The binder covers a largely helical face of a BolA family transcriptional regulator from Pseudomonadota, together with nearby loops and the edge of a strand. This surface mixes hydrophobic side chains with arginine, histidines and accessible backbone.

Target sequence: MHPDEIKKMIESNIPDSEVVVTGDGRHFEATVISSLFEGMSLLARQRHVYGTLGDNIHNGNIHALSIKAKTPSDRT

Starting antibody Fv: VH: EVKLVESGGGLVKPGGSLKLSCAASGFTLSRYPMSWIRQTPEKRLEWVATILQMNGDTYYPDSVKGRFTISKDNARNTLYLQMSSLRSGDTALYYCTRLTQIDFTMAVWGQGTTVTVSS VL: DVLMTQTPLSLPVSLGDQASISCRSSQSLYVSGYGNELEWYLQKPGQSPKLLIYKASNRESGVPDRFSGSGSGTDFTLKISRVEAEDLGVYYCFQNLHDPLTFGSGTKLEIK

In silico complex, binder last:
Amino acid sequence: MHPDEIKKMIESNIPDSEVVVTGDGRHFEATVISSLFEGMSLLARQRHVYGTLGDNIHNGNIHALSIKAKTPSDRT
Amino acid sequence: EVKLVESGGGLVKPGGSLKLSCAASGFTLSRYPMSWIRQTPEKRLEWVATILQMNGDTYYPDSVKGRFTISKDNARNTLYLQMSSLRSGDTALYYCTRLTQIDFTMAVWGQGTTVTVSS
Amino acid sequence: DVLMTQTPLSLPVSLGDQASISCRSSQSLYVSGYGNELEWYLQKPGQSPKLLIYKASNRESGVPDRFSGSGSGTDFTLKISRVEAEDLGVYYCFQNLHDPLTFGSGTKLEIK
């Protein structure tokens, strides 16, 4: 799976997000910045990003994913 | 059959340590987020810890942060909760739970193991 | 912490009655584009909790359709259209949005 595909899924399902995805096709790192995360627990932020990827988590197309989910005020 | 079995509970003095185990069968533990939930003697349910699928990131409420560590051994298909600096408020029945991969709902529960912190 | 207030604390019923259990959160559980991060669990006597409802209104697989969840924001309701003996126990609501994740205090559904 290409990092750009993951980026597009996240952006499509979390509007007004800033998304950077890197990876080798099996192991990925994503940084997601969105005001959606305001007031969310760190765990809830993870869940919302996982939710954008749907069946790709279930079927193993994404083998490993590390997510940094931040608000605009958490930037840097 | 998907099954979770907790063990390692017991009686411990305040300030003591204890390690709980949760043996998973019927599924691959590393593919699911996992949590520990405890039930106090007053029957309140409290979230204790979560470990994510894949990369193993961990999350805790402030009440146990720095004292409890959730971990897993994928080769043994076993989840752990290392508890230290135990207090009387940690007395509870500790459940291991498997979360759904997308909504992180607690769809599978073990039977629990009892921890009693008493002088 | 988000306070999850359940009412009533005890609900005596006869078999076949309708039952209604309320859960109110001290903060909104609504997330735009997703829904409400509210779950319902049943703990039958001597058993572990069991998931009934997630996202406020979605029944978990295998949960009978006599259970329905509703509500949004801060006010949520679980309804049982015809109580059966297997429905007796303690019902907990749970919020899965705010840190720390918190449960309600429980509502005991019991025979009159």

Numbering runs sequentially along each chain, and residues never assigned to the heavy or light chain belong to the target. Every structure and outcome here is a computed prediction, with no affinity measured. Each round modifies the current lead, initially the starting Fv, and is compared with it.

Round 1 combines heavy-chain p.Leu52Tyr with light-chain p.Tyr34Phe and p.Leu97Phe. Heavy-chain Leu52 rests against Gln46, light-chain Tyr34 hydrogen-bonds to Arg47 and touches His48, and light-chain Leu97 meets Met40 and Ser41. The combination scores far below the current lead. The new tyrosine turns to Tyr50, light-chain Phe34 gives up the Arg47 bond, and light-chain Phe97 keeps Met40. No single mutation can be blamed from this round alone.

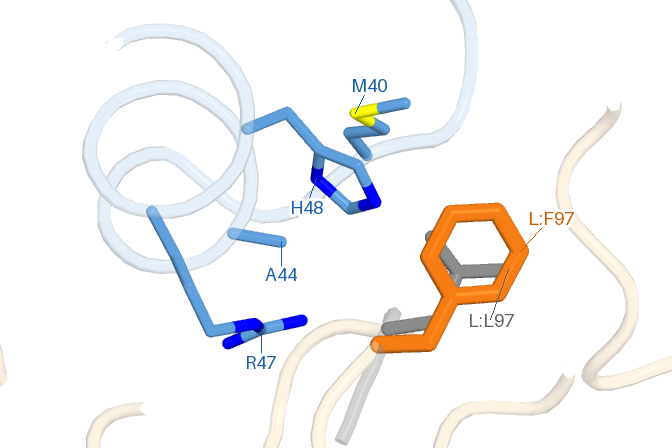
Light-chain p.Leu97Phe near Met40 and Arg47, with the old side chain gray, the new one orange and target residues blue. Only one of the repeated predictions is pictured each time, with dashes for its possible hydrogen bonds; some don't hold up in repeat predictions, and the text doesn't count them.

Round 2 tests heavy-chain p.Leu52Tyr alone, replacing the CDR-H2 leucine that touches Gln46. It is predicted to be very harmful. No reliable bound arrangement emerges, so crowding by the larger ring is only a plausible explanation.

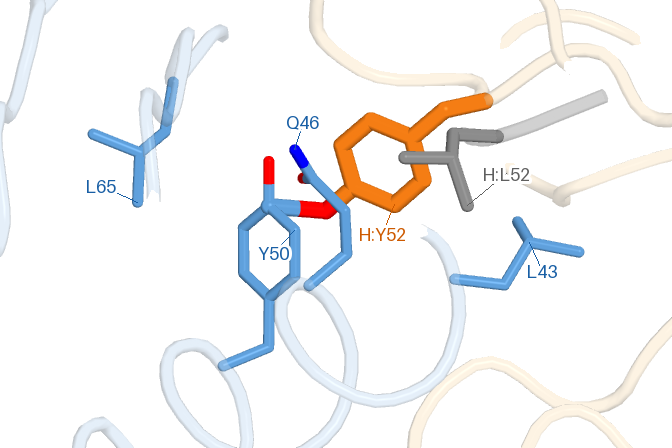
Heavy-chain p.Leu52Tyr near Gln46 and Tyr50.

In round 3, heavy-chain p.Phe104Asp removes a CDR-H3 ring lying against Leu43, Arg47 and Tyr50. The variant scores far lower. Aspartate forms a salt bridge with Arg47 but abandons the other partners, and heavy-chain Ile102 loses Ile57 and His58. Charge pairing apparently cannot replace the ring's broad nonpolar contact.

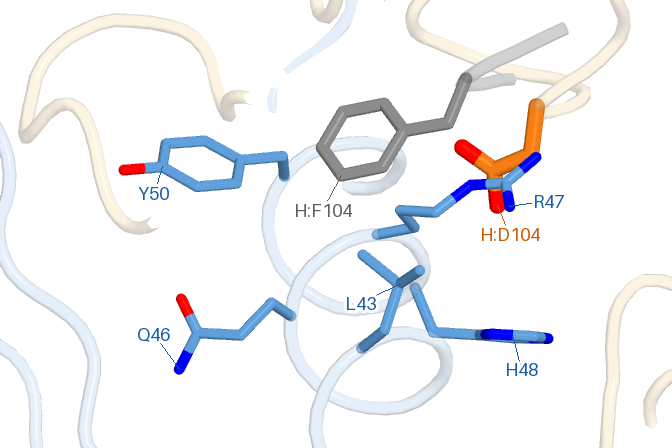
Heavy-chain p.Phe104Asp with Leu43, Arg47 and Tyr50.

Round 4 introduces heavy-chain p.Arg31Thr, p.Gln53Lys and p.Asp103Phe. The original residues respectively hydrogen-bond to the His58 backbone, lean on Tyr50 and graze Arg47. Together the mutations are predicted to be harmful. Threonine finds no stable partner, while lysine and phenylalanine make only glancing contacts. Heavy-chain Gln101 also loses its His58 bond, so weaker attachment there may contribute.

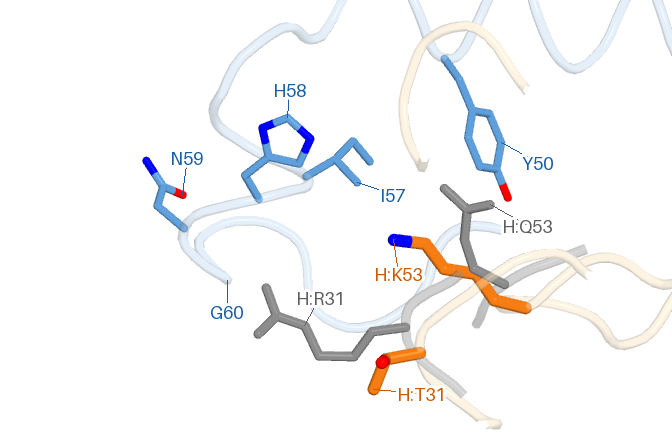
Heavy-chain p.Gln53Lys and p.Arg31Thr near Tyr50, Ile57 and His58.

Light-chain p.Asp99Trp, in round 5, changes a CDR-L3 residue resting on Ser41. This design falls far below the current lead in score. Tryptophan still touches Ser41, and the contacts leave the penalty unexplained, although its bulk may suit this loop poorly.

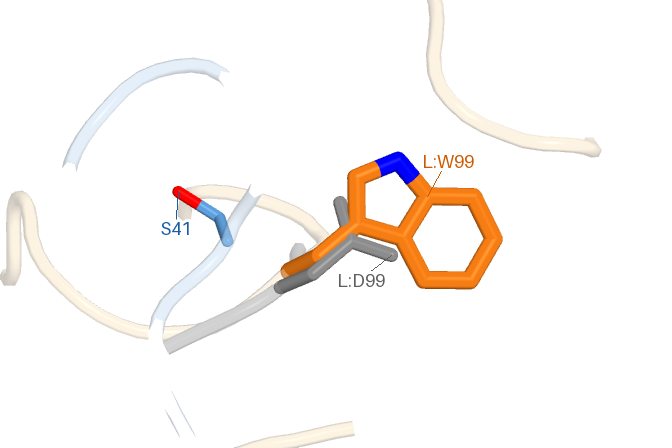
Light-chain p.Asp99Trp beside Ser41.

Round 6 makes heavy-chain p.Tyr59Phe in CDR-H2, where tyrosine covers Leu42 and Leu43. The mutation is predicted to be harmless but brings no gain, and the lead stays. Phenylalanine retains both leucines and reaches Gln46, suggesting that the hydroxyl is dispensable.

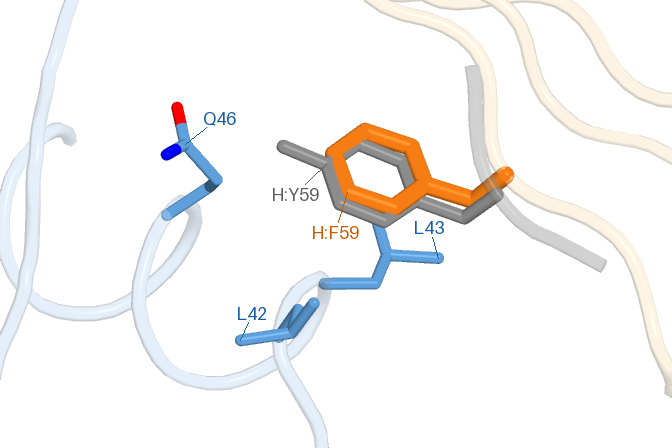
Heavy-chain p.Tyr59Phe with Leu42, Leu43 and Gln46.

Round 7 returns to the ring against Leu43, Arg47 and Tyr50 with heavy-chain p.Phe104Ser. The result scores below the current lead. Serine hydrogen-bonds to Arg47 but, like aspartate, leaves Leu43 and Tyr50, and heavy-chain Ile102 again loses Ile57 and His58. The phenylalanine may both cover the helix and support its own loop.

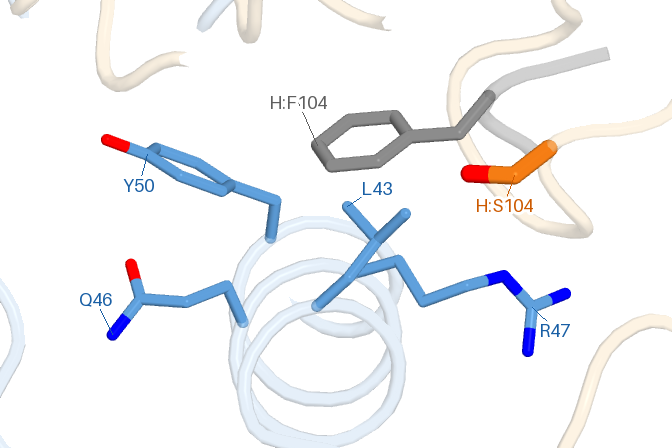
Heavy-chain p.Phe104Ser with Leu43, Arg47 and Tyr50.

In round 8, heavy-chain p.Leu52Ser shortens the side chain touching Gln46. The predicted effect is harmful. Serine scarcely reaches Gln46, despite a new bond to that residue from heavy-chain Tyr59. Taken with the tyrosine result, this suggests a space suited to a medium-sized hydrophobic group.

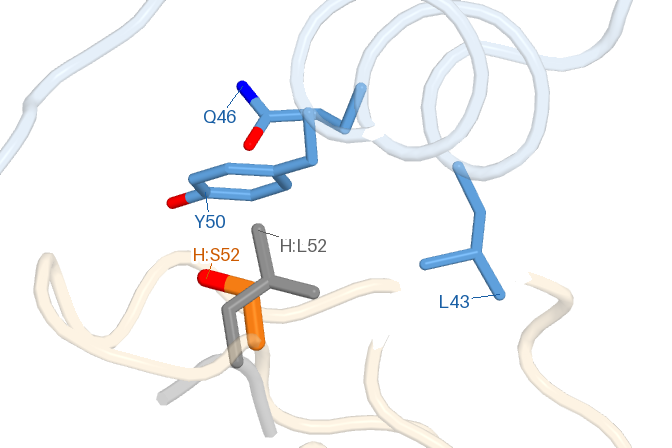
Heavy-chain p.Leu52Ser near Leu43, Gln46 and Tyr50.

Round 9 joins heavy-chain p.Arg31Leu with light-chain p.Val31Tyr and p.Asp99Tyr. The arginine bonds to the His58 backbone, the valine touches Met40 and His48, and the aspartate meets Ser41. The set is predicted to be severely harmful. The model cannot place this Fv with confidence, leaving the cause unresolved.

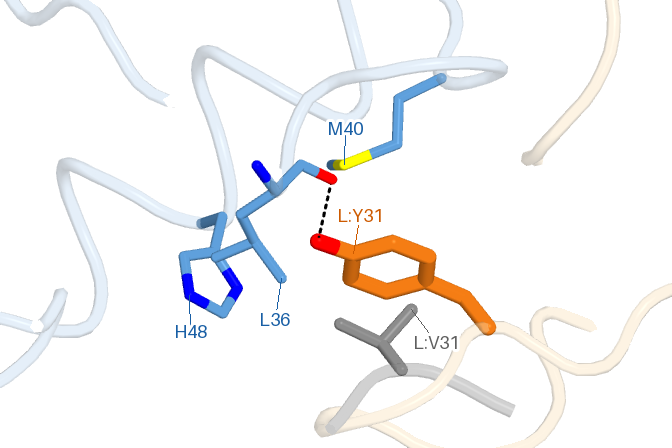
Light-chain p.Val31Tyr near Leu36, Met40 and His48.

Round 10 makes heavy-chain p.Asp103Asn at a CDR-H3 position that only brushes Arg47. It scores above the current lead and takes its place. Asparagine brushes Arg47 just as lightly, so contacts do not explain the gain. Removing a charge while keeping the shape might ease burial or settle the loop.

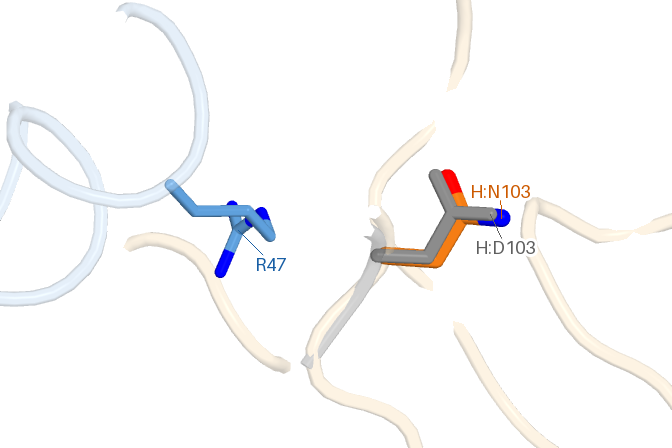
Heavy-chain p.Asp103Asn beside Arg47.

Round 11 brings heavy-chain p.Thr50Ala, p.Asn55Gln and p.Gln101Met. Threonine touches Leu43, asparagine lies along Leu65 and Ser66 and bonds to the Leu65 backbone, and glutamine bonds to His58. The variant scores about level with the current lead and is not retained. The packing survives without those hydrogen bonds, which may be expendable, though opposing effects could cancel.

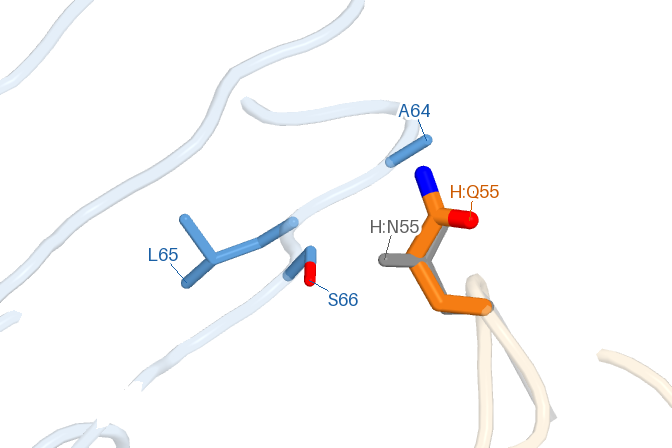
Heavy-chain p.Asn55Gln along Ala64, Leu65 and Ser66.

Round 12 isolates light-chain p.Leu97Phe, where leucine touches Met40 and bonds to Ser41 through its backbone. The change is predicted to be harmless, without displacing the lead. Phenylalanine preserves these interactions, probably because either hydrophobic side chain can meet Met40 while the backbone does the bonding.

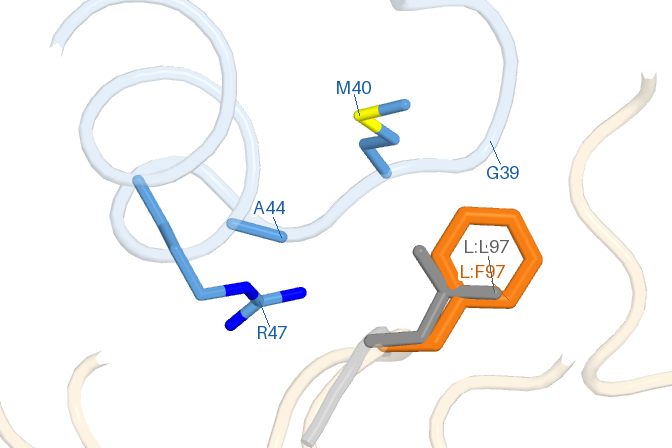
Light-chain p.Leu97Phe near Gly39 and Met40.

Next door, round 13 applies light-chain p.His98Leu to a histidine bonded to the Gly39 backbone. The score is essentially unchanged, and histidine stays. Leucine merely skims Gly39 and Ser41, implying that the lost bond contributes little.

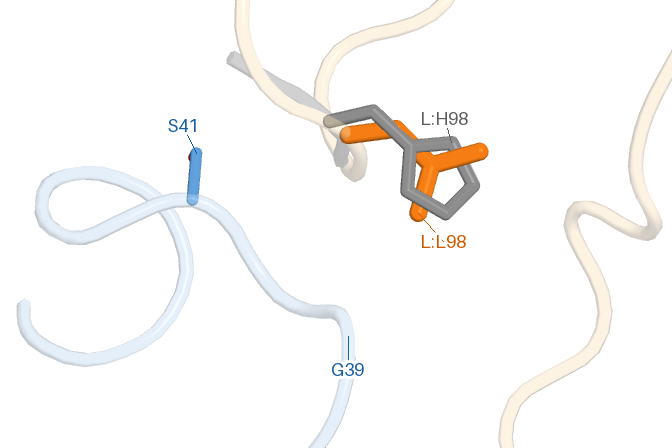
Light-chain p.His98Leu near Gly39 and Ser41.

Round 14 combines heavy-chain p.Arg31Tyr and p.Phe104Leu with light-chain p.Asp99Thr. These replace, in order, the partner of the His58 backbone, the ring against Leu43, Arg47 and Tyr50, and a Ser41 contact. The design scores far below the current lead. No dependable complex is modelled. Losing the ring could matter, as before, but its share cannot be separated.

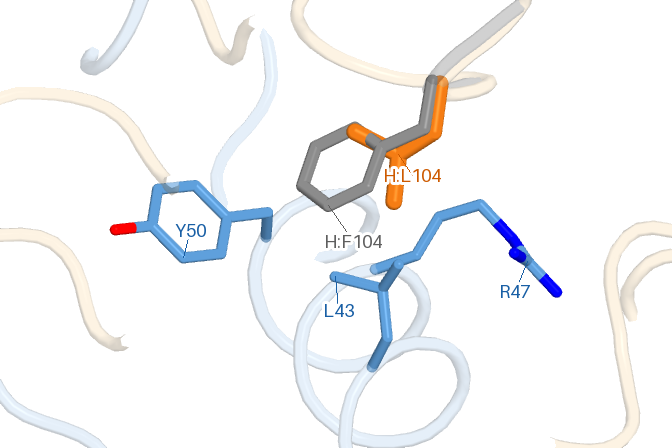
Heavy-chain p.Phe104Leu, overlaid on the current lead's pose, with Leu43, Arg47 and Tyr50.

In round 15, heavy-chain p.Met54Leu alters the CDR-H2 residue nestled among Ile57, Ile62, His63 and Ala64. The mutation is predicted to be helpful and joins the lead. Leucine packs against Tyr50, Ile57 and Leu65, and its backbone hydrogen-bonds to Tyr50 and the Leu65 backbone, while heavy-chain Asn55 releases its own Leu65 bond. The branched, less flexible side chain may seat the loop better between helix and strand.

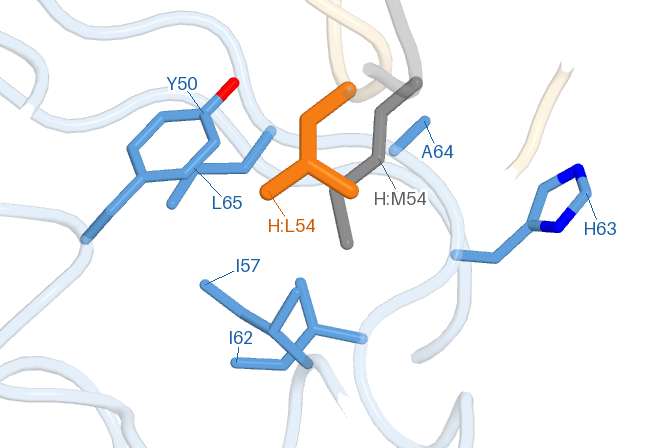
Heavy-chain p.Met54Leu among Tyr50, Ile57, Ile62 and Leu65.

Round 16 groups heavy-chain p.Gln101Met with light-chain p.Asp99Gly and p.Leu101Ile. The glutamine bonds to His58, the aspartate rests on Ser41, and the leucine grazes Ser41 and Leu43. The combination scores above the current lead, and all three are carried forward. Methionine packs on Ile57 and His58, while glycine and isoleucine make only faint contacts. Heavy-chain Ile102 gains Gly51, and light-chain Asn96 adds a bond to Arg47. Better nonpolar coverage or a freer CDR-L3 could contribute, but credit belongs to the set, especially as the same methionine appeared in the neutral round 11.

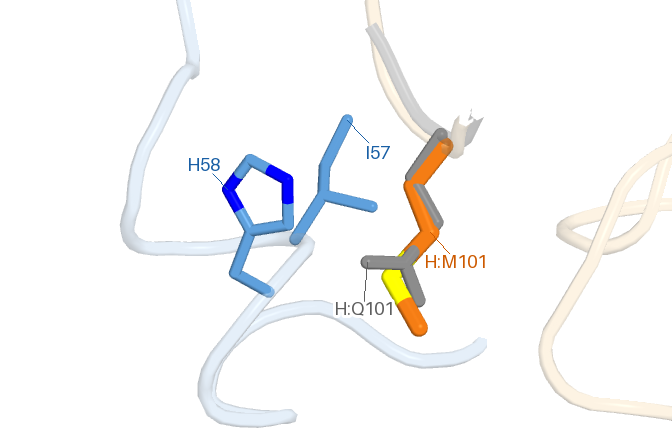
Heavy-chain p.Gln101Met with Ile57 and His58.

Round 17 tests heavy-chain p.Leu54Ser with light-chain p.Tyr34Trp and p.Glu37Tyr. The leucine fills the hollow by Tyr50, Ile57 and Leu65. The tyrosine touches Leu36 and His48 and bonds to the Asn13 backbone, while the glutamate forms a salt bridge with Arg47 and bonds to His48. The prediction is strongly harmful. Serine largely vacates the hollow, tryptophan loses the Asn13 bond, and the new tyrosine keeps the His48 bond without the salt bridge. Any of these losses might contribute.

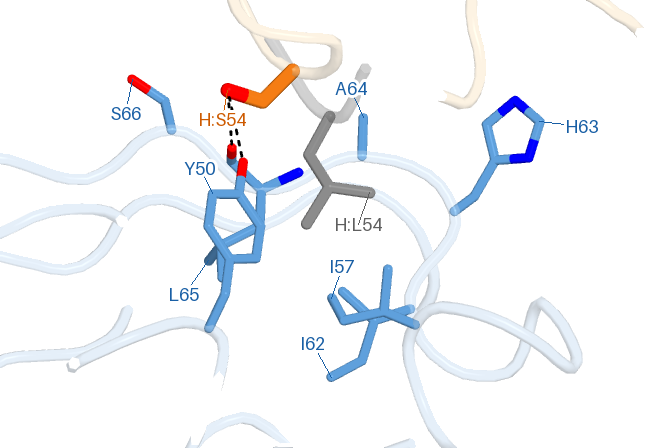
Heavy-chain p.Leu54Ser near Tyr50, Ile57, Leu65 and Ser66.

Round 18 makes heavy-chain p.Tyr59Ile at the ring covering Leu42 and Leu43. It scores far below the current lead. Isoleucine still touches both leucines, but heavy-chain Leu52 loses Leu43 and heavy-chain Leu54 loses Ile62. Since phenylalanine was tolerated, a flat ring may position CDR-H2 in a way that a branched hydrophobic side chain cannot.

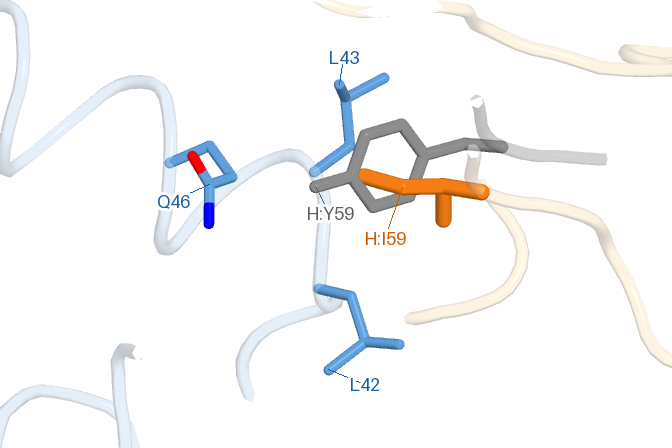
Heavy-chain p.Tyr59Ile with Leu42, Leu43 and Gln46.

The best design is the lead from round 16, carrying heavy-chain p.Met54Leu, p.Gln101Met and p.Asp103Asn with light-chain p.Asp99Gly and p.Leu101Ile. It scores far above the starting Fv, and its interface is predicted with confidence.

Final Fv: VH: EVKLVESGGGLVKPGGSLKLSCAASGFTLSRYPMSWIRQTPEKRLEWVATILQLNGDTYYPDSVKGRFTISKDNARNTLYLQMSSLRSGDTALYYCTRLTMINFTMAVWGQGTTVTVSS VL: DVLMTQTPLSLPVSLGDQASISCRSSQSLYVSGYGNELEWYLQKPGQSPKLLIYKASNRESGVPDRFSGSGSGTDFTLKISRVEAEDLGVYYCFQNLHGPITFGSGTKLEIK

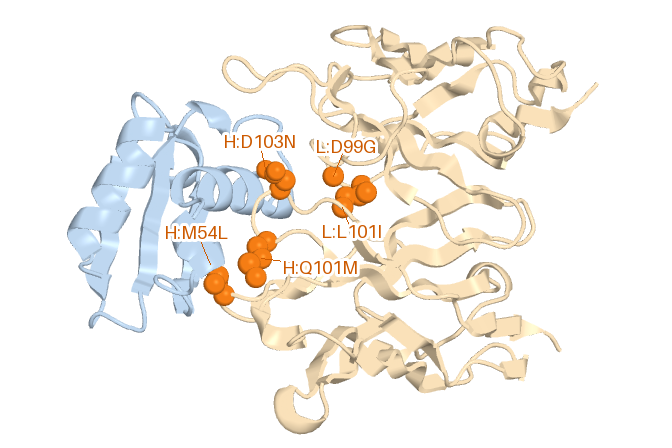
The whole final complex, with the target pale blue, the binder pale orange and side chains that differ from the start as orange spheres.

For this target, the predictions favor well-fitted nonpolar side chains on the heavy chain: phenylalanine at 104 against Leu43, Arg47 and Tyr50, an aromatic ring at 59 over Leu42 and Leu43, leucine at 52 beside Gln46, and leucine at 54 between helix and strand. Neutral asparagine is preferred to aspartate at heavy-chain 103. Heavy-chain Met101 and light-chain Gly99 and Ile101 are supported as a group.

The favored design also keeps heavy-chain Arg31 at the His58 backbone and light-chain Tyr34 and Glu37 around His48, with the glutamate pairing with Arg47, although none was tested alone. Light-chain 97 and 98 appear more forgiving. The predictions discourage small polar replacements for heavy-chain Phe104 or Leu52, tyrosine at heavy-chain 52, isoleucine at heavy-chain 59 and tryptophan at light-chain 99.